# Side-chain swaps in a nanobody against a Streptomyces DUF6415 protein

A leucine near the end of a target helix offered this nanobody two kinds of grip: a greasy side chain to pack against and a backbone open to hydrogen bonding. The target was a DUF6415 family natural product biosynthesis protein from Streptomyces. All structures and binding effects described here were computed, not measured.

Target sequence: MARADGTNSTLPVDVTLISETVSTALESREGTPDRATCETWYRWLAGHLALLAPIAVEQAPRWRDPQRTLLVEATAASVTRALADGLPADRHAAYVYVQELARECRGLLGLVLDQPRDGQ

Starting nanobody: QWQLVESGGGLVQAGGSLRLSCTASGFTFSDFAMGWYRQTAGNEREWVAFIINEIITVYADSVKGRFTISRDNAKNTVYLQMNSLKPEDTAVYYCAAVDLGNPDKRHWGQGTPVTVSS

A model of the two together, with the target as the first chain:
Amino acid sequence: MARADGTNSTLPVDVTLISETVSTALESREGTPDRATCETWYRWLAGHLALLAPIAVEQAPRWRDPQRTLLVEATAASVTRALADGLPADRHAAYVYVQELARECRGLLGLVLDQPRDGQ
Amino acid sequence: QWQLVESGGGLVQAGGSLRLSCTASGFTFSDFAMGWYRQTAGNEREWVAFIINEIITVYADSVKGRFTISRDNAKNTVYLQMNSLKPEDTAVYYCAAVDLGNPDKRHWGQGTPVTVSS
Repeated sequence: MARADGTNSTLPVDVTLISETVSTALESREGTPDRATCETWYRWLAGHLALLAPIAVEQAPRWRDPQRTLLVEATAASVTRALADGLPADRHAAYVYVQELARECRGLLGLVLDQPRDGQ
Repeated sequence: QWQLVESGGGLVQAGGSLRLSCTASGFTFSDFAMGWYRQTAGNEREWVAFIINEIITVYADSVKGRFTISRDNAKNTVYLQMNSLKPEDTAVYYCAAVDLGNPDKRHWGQGTPVTVSS
């Protein structure tokens, strides 16, 4: 997702927005949010993951580190499977699912932000 | 407006191959994750393969190594290449589209039947 303002970014994602979405979904709470709230977070997280996963997969070989490549591929596959499953109908299951997606999103964002250098 | 049309199903002998196609219209195809699901009588629909872009794919364990999902964004089409077919693969196969900006809903095709005879 490209920024529309006059500033240039080296990454095609809004890091602040993604971080805020993750923090919102993982915030400690005394109760389970309603399903409509979980649907909103699911929508945002899934969108963020769909932008991040291709970037991470394309950059992984440049690290020349087989363990990093395996981690990125496993994370991308897990994200894709989560999208294939869809959001559970049960409110409590939906919240757990959204929390898992948020953790995946945080991990993938970290991998994307950790840009390789020549010879790394 | 949204339309998904599957084709390519039919009757095939065990060990054979089929290629399913699903052509989409009425939306910006590249914004969607695409998938194939299948359903046998009396059972819930189960996902088989999913693809986010031309690179990122996932497969159910029961089809891994035998089925390949791919997409051609210029033709608004997703494919499922099914090799080494088994009688257990007999099902109605459905194309699904998930809007990456609104992924809480799925859009479904009409289904294309696949029968694998022994």

Numbering runs sequentially along each chain, without an antibody scheme. That leucine, target Leu83, met the binder's Phe50 and Ile52 from the CDR2 loop and Arg106 from CDR3. Each step below altered the template, meaning the best design so far.

## Step 1: I52V/I55V/R106G

Under I52V/I55V/R106G, the predicted interface became weaker. Binder Ile52 had rested against target Thr80 and Leu83, Ile55 had grazed target Val57 and Glu58, and Arg106 had hydrogen-bonded to the target backbone at Leu83 and Ala84. The variant could not be placed reliably, but its shorter side chains probably sacrificed packing and hydrogen bonds.

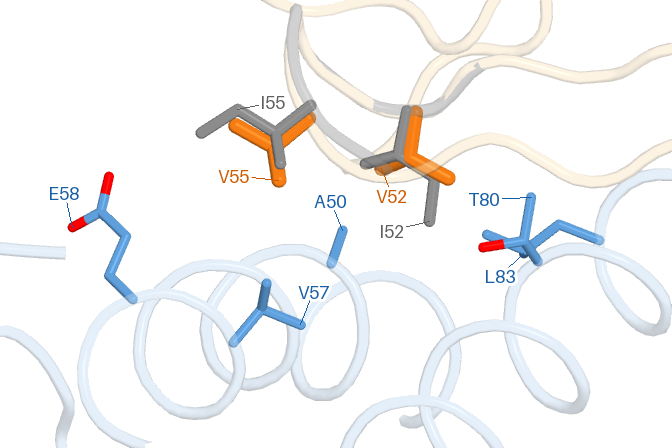
I52V and I55V overlaid on the template's pose, with old side chains gray, new ones orange and target residues, including Val57, Thr80 and Leu83, blue. Throughout, dashed lines are the polar contacts of just the one model drawn; a bond that most other predictions lack is treated as absent in the text.

## Step 2: I56L/N102W/R106A

Variant I56L/N102W/R106A behaved as a compromised binder in the prediction. Binder Ile56 had nestled among target Ala53, Pro54, Val57 and Ala76, while Asn102 lay against target Arg43. No dependable pose emerged. Losing Arg106 again was a possible cause, inseparable from the other swaps.

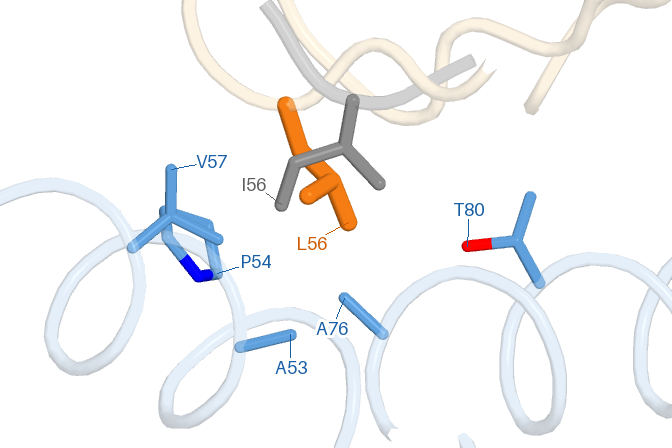
I56L among target Ala53, Pro54, Val57 and Ala76.

## Step 3: L100D

Benchmarked against the template, L100D ranked lower for predicted binding. Leu100 in CDR3 had covered target Ala50. The new contacts were uncertain, but a carboxylate is costly to strip of water, and an alanine methyl group would offer little in return.

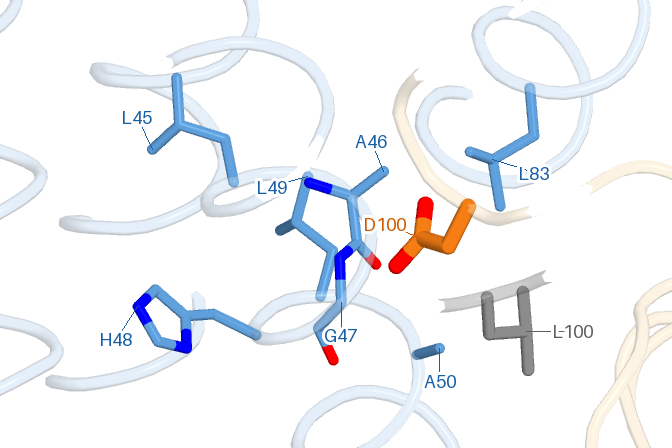
L100D overlaid on the template's pose near target Ala46, Ala50 and Leu83.

## Step 4: F50L/V58N/D104Y

Following F50L/V58N/D104Y, computed affinity decreased relative to the template. Binder Phe50 had pressed on target Thr80, Leu83 and Ala84, and Val58 on target Thr80 and Arg81. The pose was unresolved. Poorer packing may have outweighed any relief from removing the binder's Asp104 charge near target Glu39.

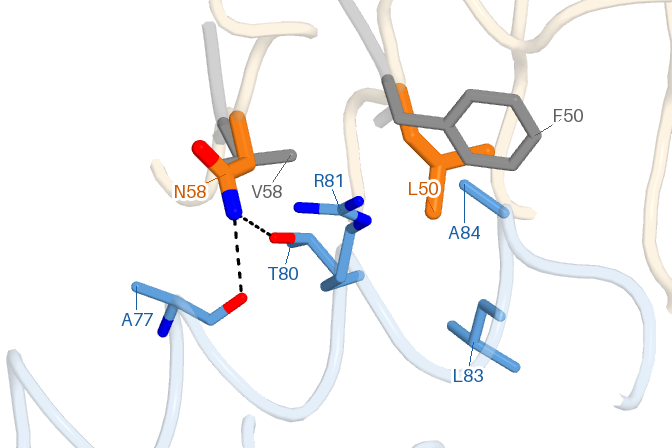
V58N and F50L beside target Thr80, Arg81, Leu83 and Ala84.

## Step 5: F50V

The F50V variant was expected to bind less avidly than the template. This swap isolated the CDR2 phenylalanine. Although no trustworthy pose resulted, valine was probably too short to span target Thr80, Leu83 and Ala84 as the ring had.

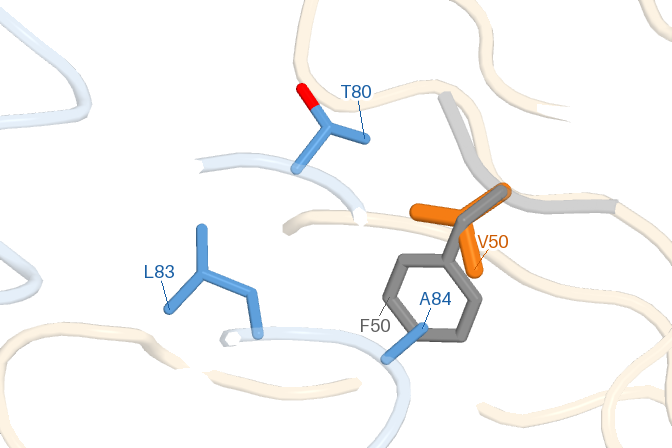
F50V overlaid on the template's pose against target Thr80, Leu83 and Ala84.

## Step 6: T57H/G101R/D104G

With T57H/G101R/D104G, predicted affinity rose, and the variant became the template. Binder Asp104 had sat near the like-charged target Glu39, whereas Gly104 merely brushed target Tyr42 and Arg43. In the binder, His57 skimmed target Thr80 as threonine had, and Arg101 found no steady partner.

Relief of charge repulsion was a plausible explanation, though no swap was tested alone. The gain came despite binder Asn102 loosening from target Arg43, and Pro103 from target Tyr42.

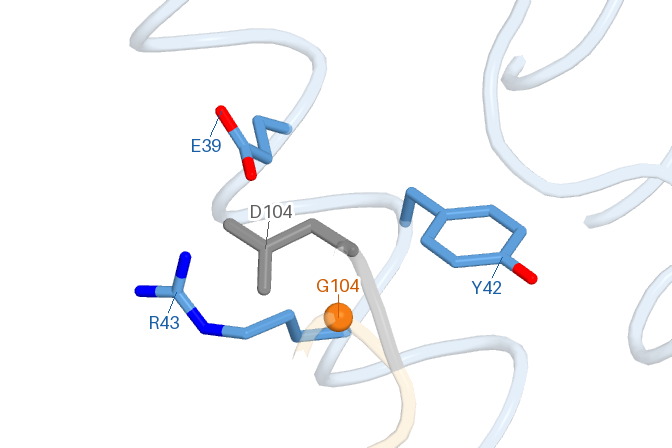
D104G near target Glu39, Tyr42 and Arg43.

## Step 7: P103W

Under P103W, the modelled interface weakened. Pro103 in CDR3 had fitted against target Arg43, Ala46, Gly47 and Leu83, and tryptophan kept only Arg43 and Leu83. Alanine and glycine leave a shallow hollow on a helix, which apparently suited the compact proline better.

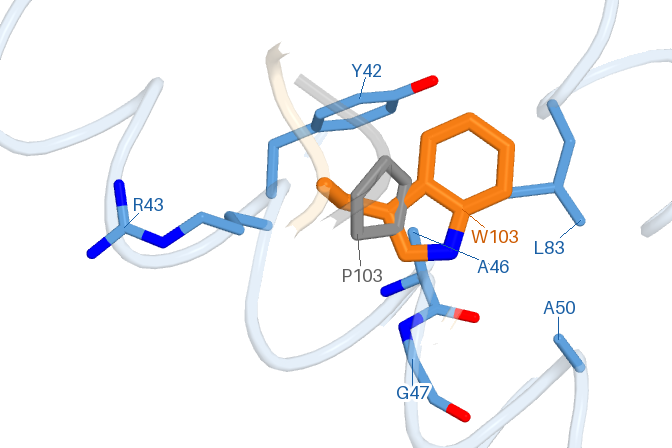
P103W beside target Arg43, Ala46, Gly47 and Leu83.

## Step 8: L100I

Variant L100I behaved as the template's equal in the prediction. Isoleucine preserved the contact with target Ala50 and also reached target Leu51, without evident benefit. This CDR3 position seemed to accept another hydrophobic shape more readily than a negative charge. The template kept Leu100.

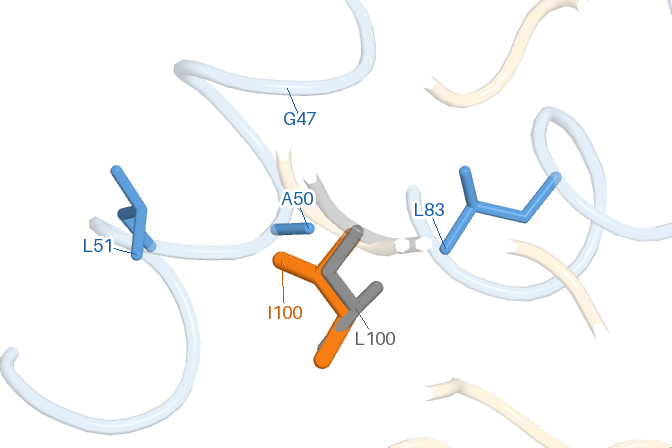
L100I near target Ala50, Leu51 and Leu83.

## Step 9: F50N

Set against the template, F50N ranked far lower for predicted binding. The complex had no reliable arrangement. Small, polar asparagine was presumably a poor substitute for a ring covering the largely nonpolar patch of target Thr80, Leu83 and Ala84.

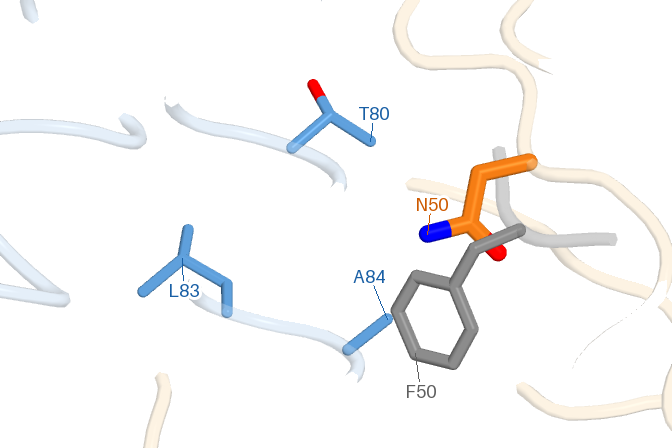
F50N facing target Thr80, Leu83 and Ala84.

## Step 10: N102D

Computed affinity increased following N102D. Asn102 in CDR3 had only grazed target Arg43, but aspartate formed a salt bridge with it. The two side chains are nearly the same size, so the added charge was the likely source of the gain. Asp102 joined the template.

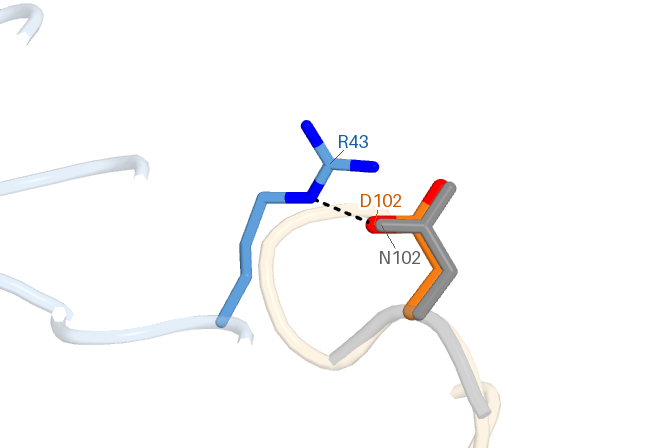
N102D beside target Arg43.

## Step 11: F50R/I52Y/P103Y

The F50R/I52Y/P103Y variant was expected to bind far less avidly than the template. Binder Phe50 and Ile52 had shared target Thr80 and Leu83, while Pro103 lay against target Arg43, Ala46 and Gly47. Added charge and bulk may have disrupted both patches, but there was no credible pose to confirm it.

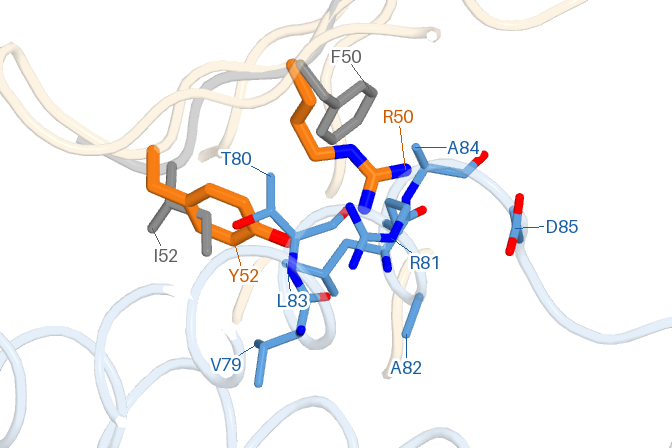
I52Y and F50R overlaid on the template's pose near target Thr80, Leu83 and Ala84.

## Step 12: A33G/H57I/V58S

With A33G/H57I/V58S, predicted affinity fell steeply. Binder Ala33, in CDR1, had lightly touched target Leu83, as His57 had target Thr80. Val58 had been more engaged, lying along target Ala77, Thr80 and Arg81. That made its loss a natural suspect, although the variant's own contacts could not be established.

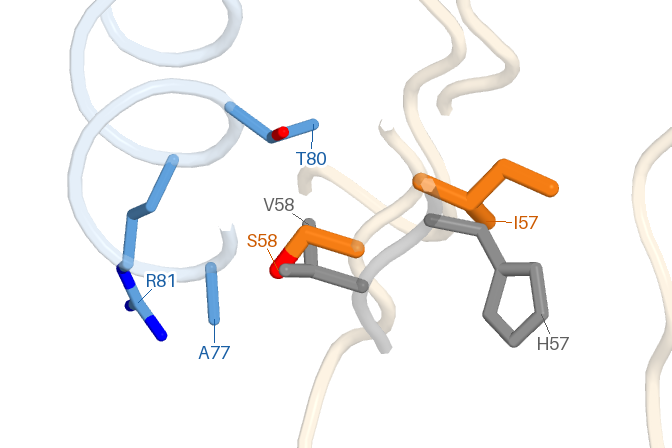
V58S and H57I near target Ala77, Thr80 and Arg81.

## Step 13: A33Y/P103Y/R106T

Under A33Y/P103Y/R106T, the modelled interface became much weaker, and its geometry was uncertain. Tyrosines replaced small binder residues beside target Leu83 and Ala46, which may have caused crowding. Threonine was also probably too short to reproduce the hydrogen bond from Arg106 to the backbone of target Leu83.

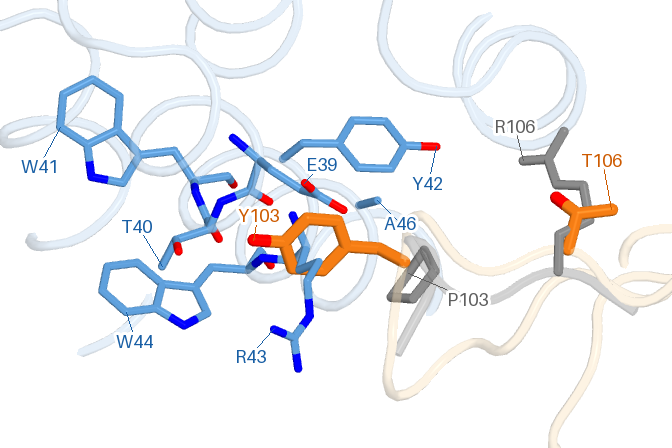
P103Y and R106T overlaid on the template's pose near target Tyr42, Arg43 and Ala46.

## Step 14: F50Y/H57T/D102I

Variant F50Y/H57T/D102I behaved as a severely compromised binder in the prediction. Isoleucine could not keep the salt bridge to target Arg43, tyrosine added a hydroxyl to the ring that had faced target Leu83, and binder position 57 reverted to threonine. With no settled pose, the cost could not be divided among them.

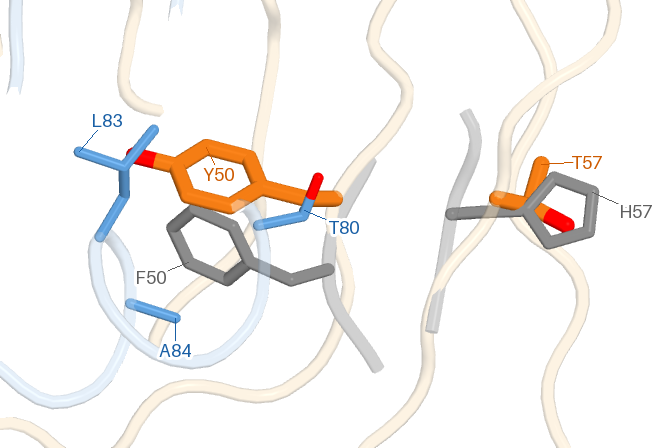
F50Y and H57T beside target Thr80, Leu83 and Ala84.

## Step 15: N53L

Compared with the template, N53L ranked far lower for predicted binding. Asn53 in CDR2 had made only glancing contact with target Pro54, and the variant could not be positioned with confidence. The contacts did not explain so large a loss.

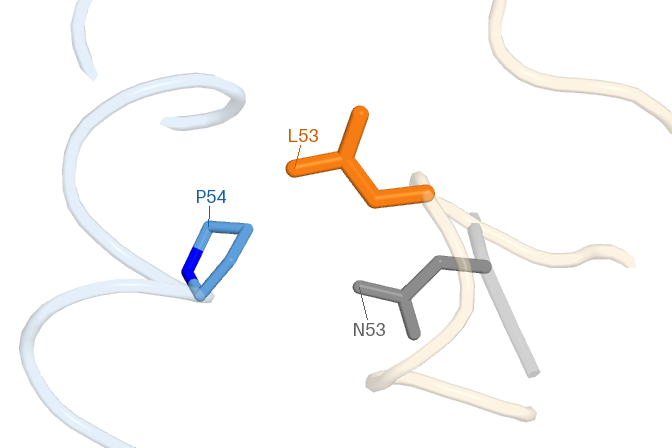
N53L near target Pro54.

## Step 16: D31N/I55G/K105I

Following D31N/I55G/K105I, computed affinity increased, and all three swaps entered the template. Binder position 31 still had no steady partner, Gly55 gave up a faint contact with target Val57, and Ile105 just reached target Arg43.

Elsewhere, binder Arg106 gained a hydrogen bond to target Tyr42, while Phe50 eased off target Thr80 and Ile56 off target Ala53. The benefit may have come indirectly, through resettled loops, and no single swap could claim it.

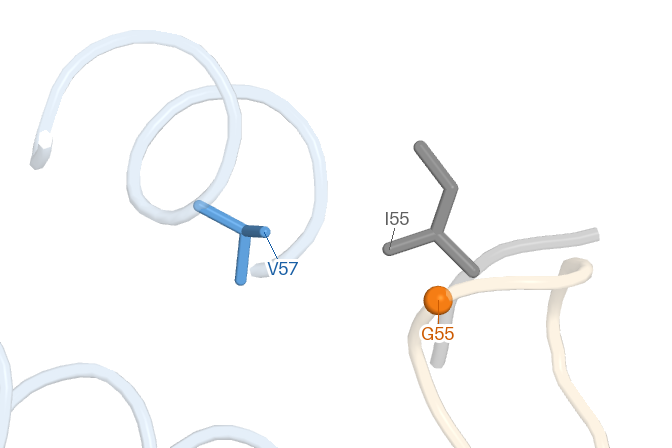
I55G near target Val57.

## Step 17: V58S

The V58S variant was expected to bind much less avidly than the template. Val58 in CDR2 had bridged target Ala77 and Thr80, but serine held only Thr80. Binder Phe50 and Ile56 recovered the contacts lost in step 16 without rescuing the design. Valine's branched, nonpolar surface appeared important here, consistent with steps 4 and 12.

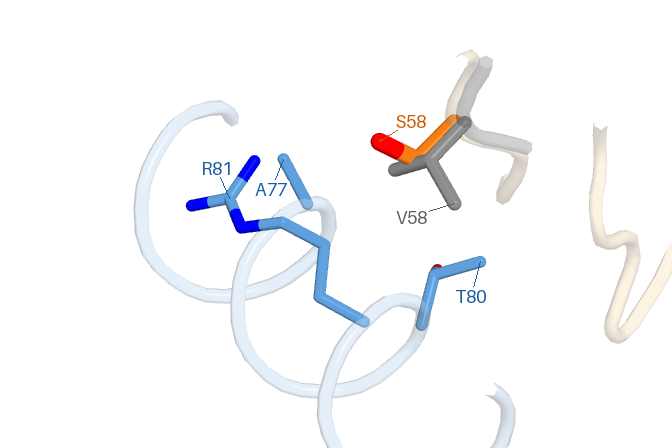
V58S against target Ala77, Thr80 and Arg81.

## Step 18: A33G

With A33G, predicted affinity rose, and the swap was kept. Glycine surrendered CDR1's light touch on target Leu83, while binder Phe50 regained its packing against target Thr80. Removing a methyl group may have given the ring room to settle. The same swap had been part of the steep loss in step 12, a reminder that a combination can conceal a useful change.

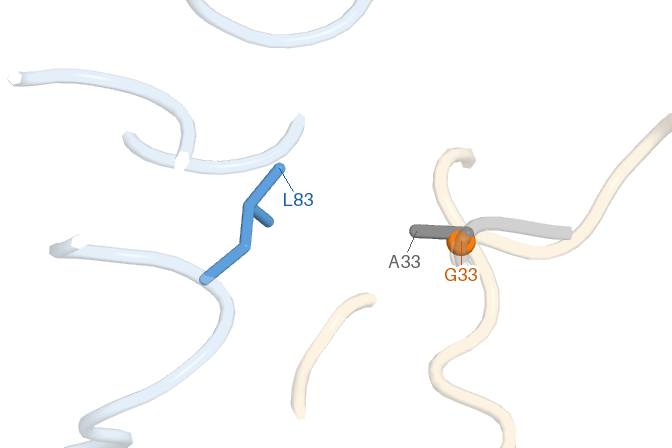
A33G near target Leu83.

## Step 19: I52Y

Under I52Y, the predicted interface became far weaker. The CDR2 tyrosine retained target Leu83 but traded Thr80 for Pro54, and the pose shifted. Binder Val58 lost target Arg81, and Pro103 lost target Tyr42 and Arg43. The larger ring seemed to lever the nanobody away from contacts elsewhere.

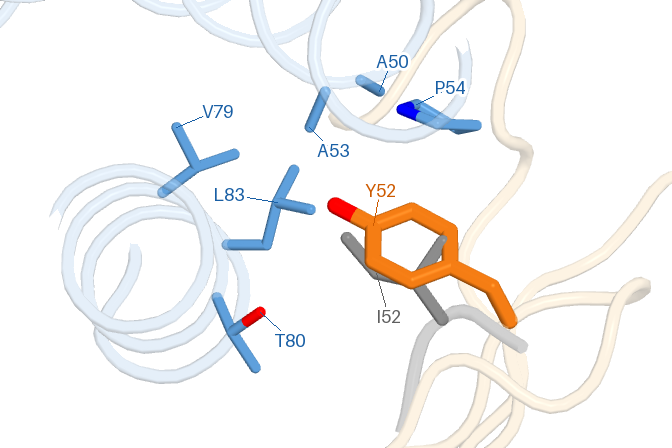
I52Y among target Pro54, Thr80 and Leu83.

## The final design and what this target wants

The best design came from step 18 and carried D31N/A33G/I55G/T57H/G101R/N102D/D104G/K105I. It ranked far above the start for predicted binding, with a confidently modelled interface.

Final nanobody: QWQLVESGGGLVQAGGSLRLSCTASGFTFSNFGMGWYRQTAGNEREWVAFIINEGIHVYADSVKGRFTISRDNAKNTVYLQMNSLKPEDTAVYYCAAVDLRDPGIRHWGQGTPVTVSS

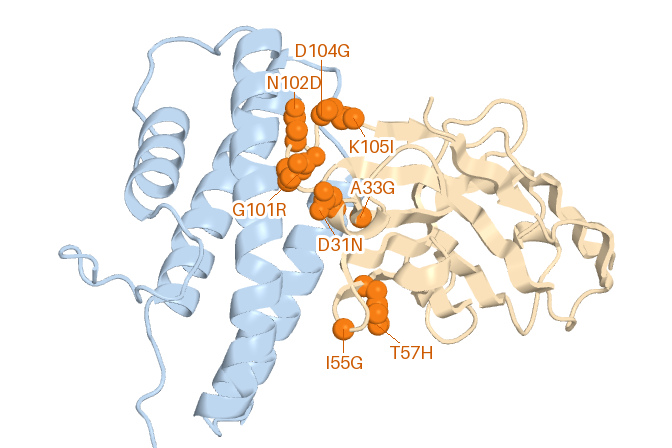
The final complex, with the target pale blue, the binder pale orange and side chains that differ from the start as orange spheres.

The predictions favored a closely fitted nonpolar core over target Ala77, Thr80, Leu83 and Ala84, built from a phenyl ring at binder position 50 and branched aliphatic side chains at 52 and 58. Binder Ile56 extended it toward target Pro54, and either leucine or isoleucine served at 100 against target Ala50. Glycine was preferred to alanine at binder position 33, and compact proline to tryptophan at 103.

Around that core, they favored aspartate at binder position 102 opposite target Arg43 and, less certainly, no acid at 104 near target Glu39. Binder Arg106 hydrogen-bonded to target Tyr42 and the Leu83 backbone. Framework Tyr37 and Trp47, never varied, bonded to the target's Ala84 backbone and Asp85, respectively.

The binder swaps they most clearly discouraged were smaller residues at 50, a polar one at 58, an acid at 100, bulky aromatics at 52 or 103, and leucine in place of Asn53.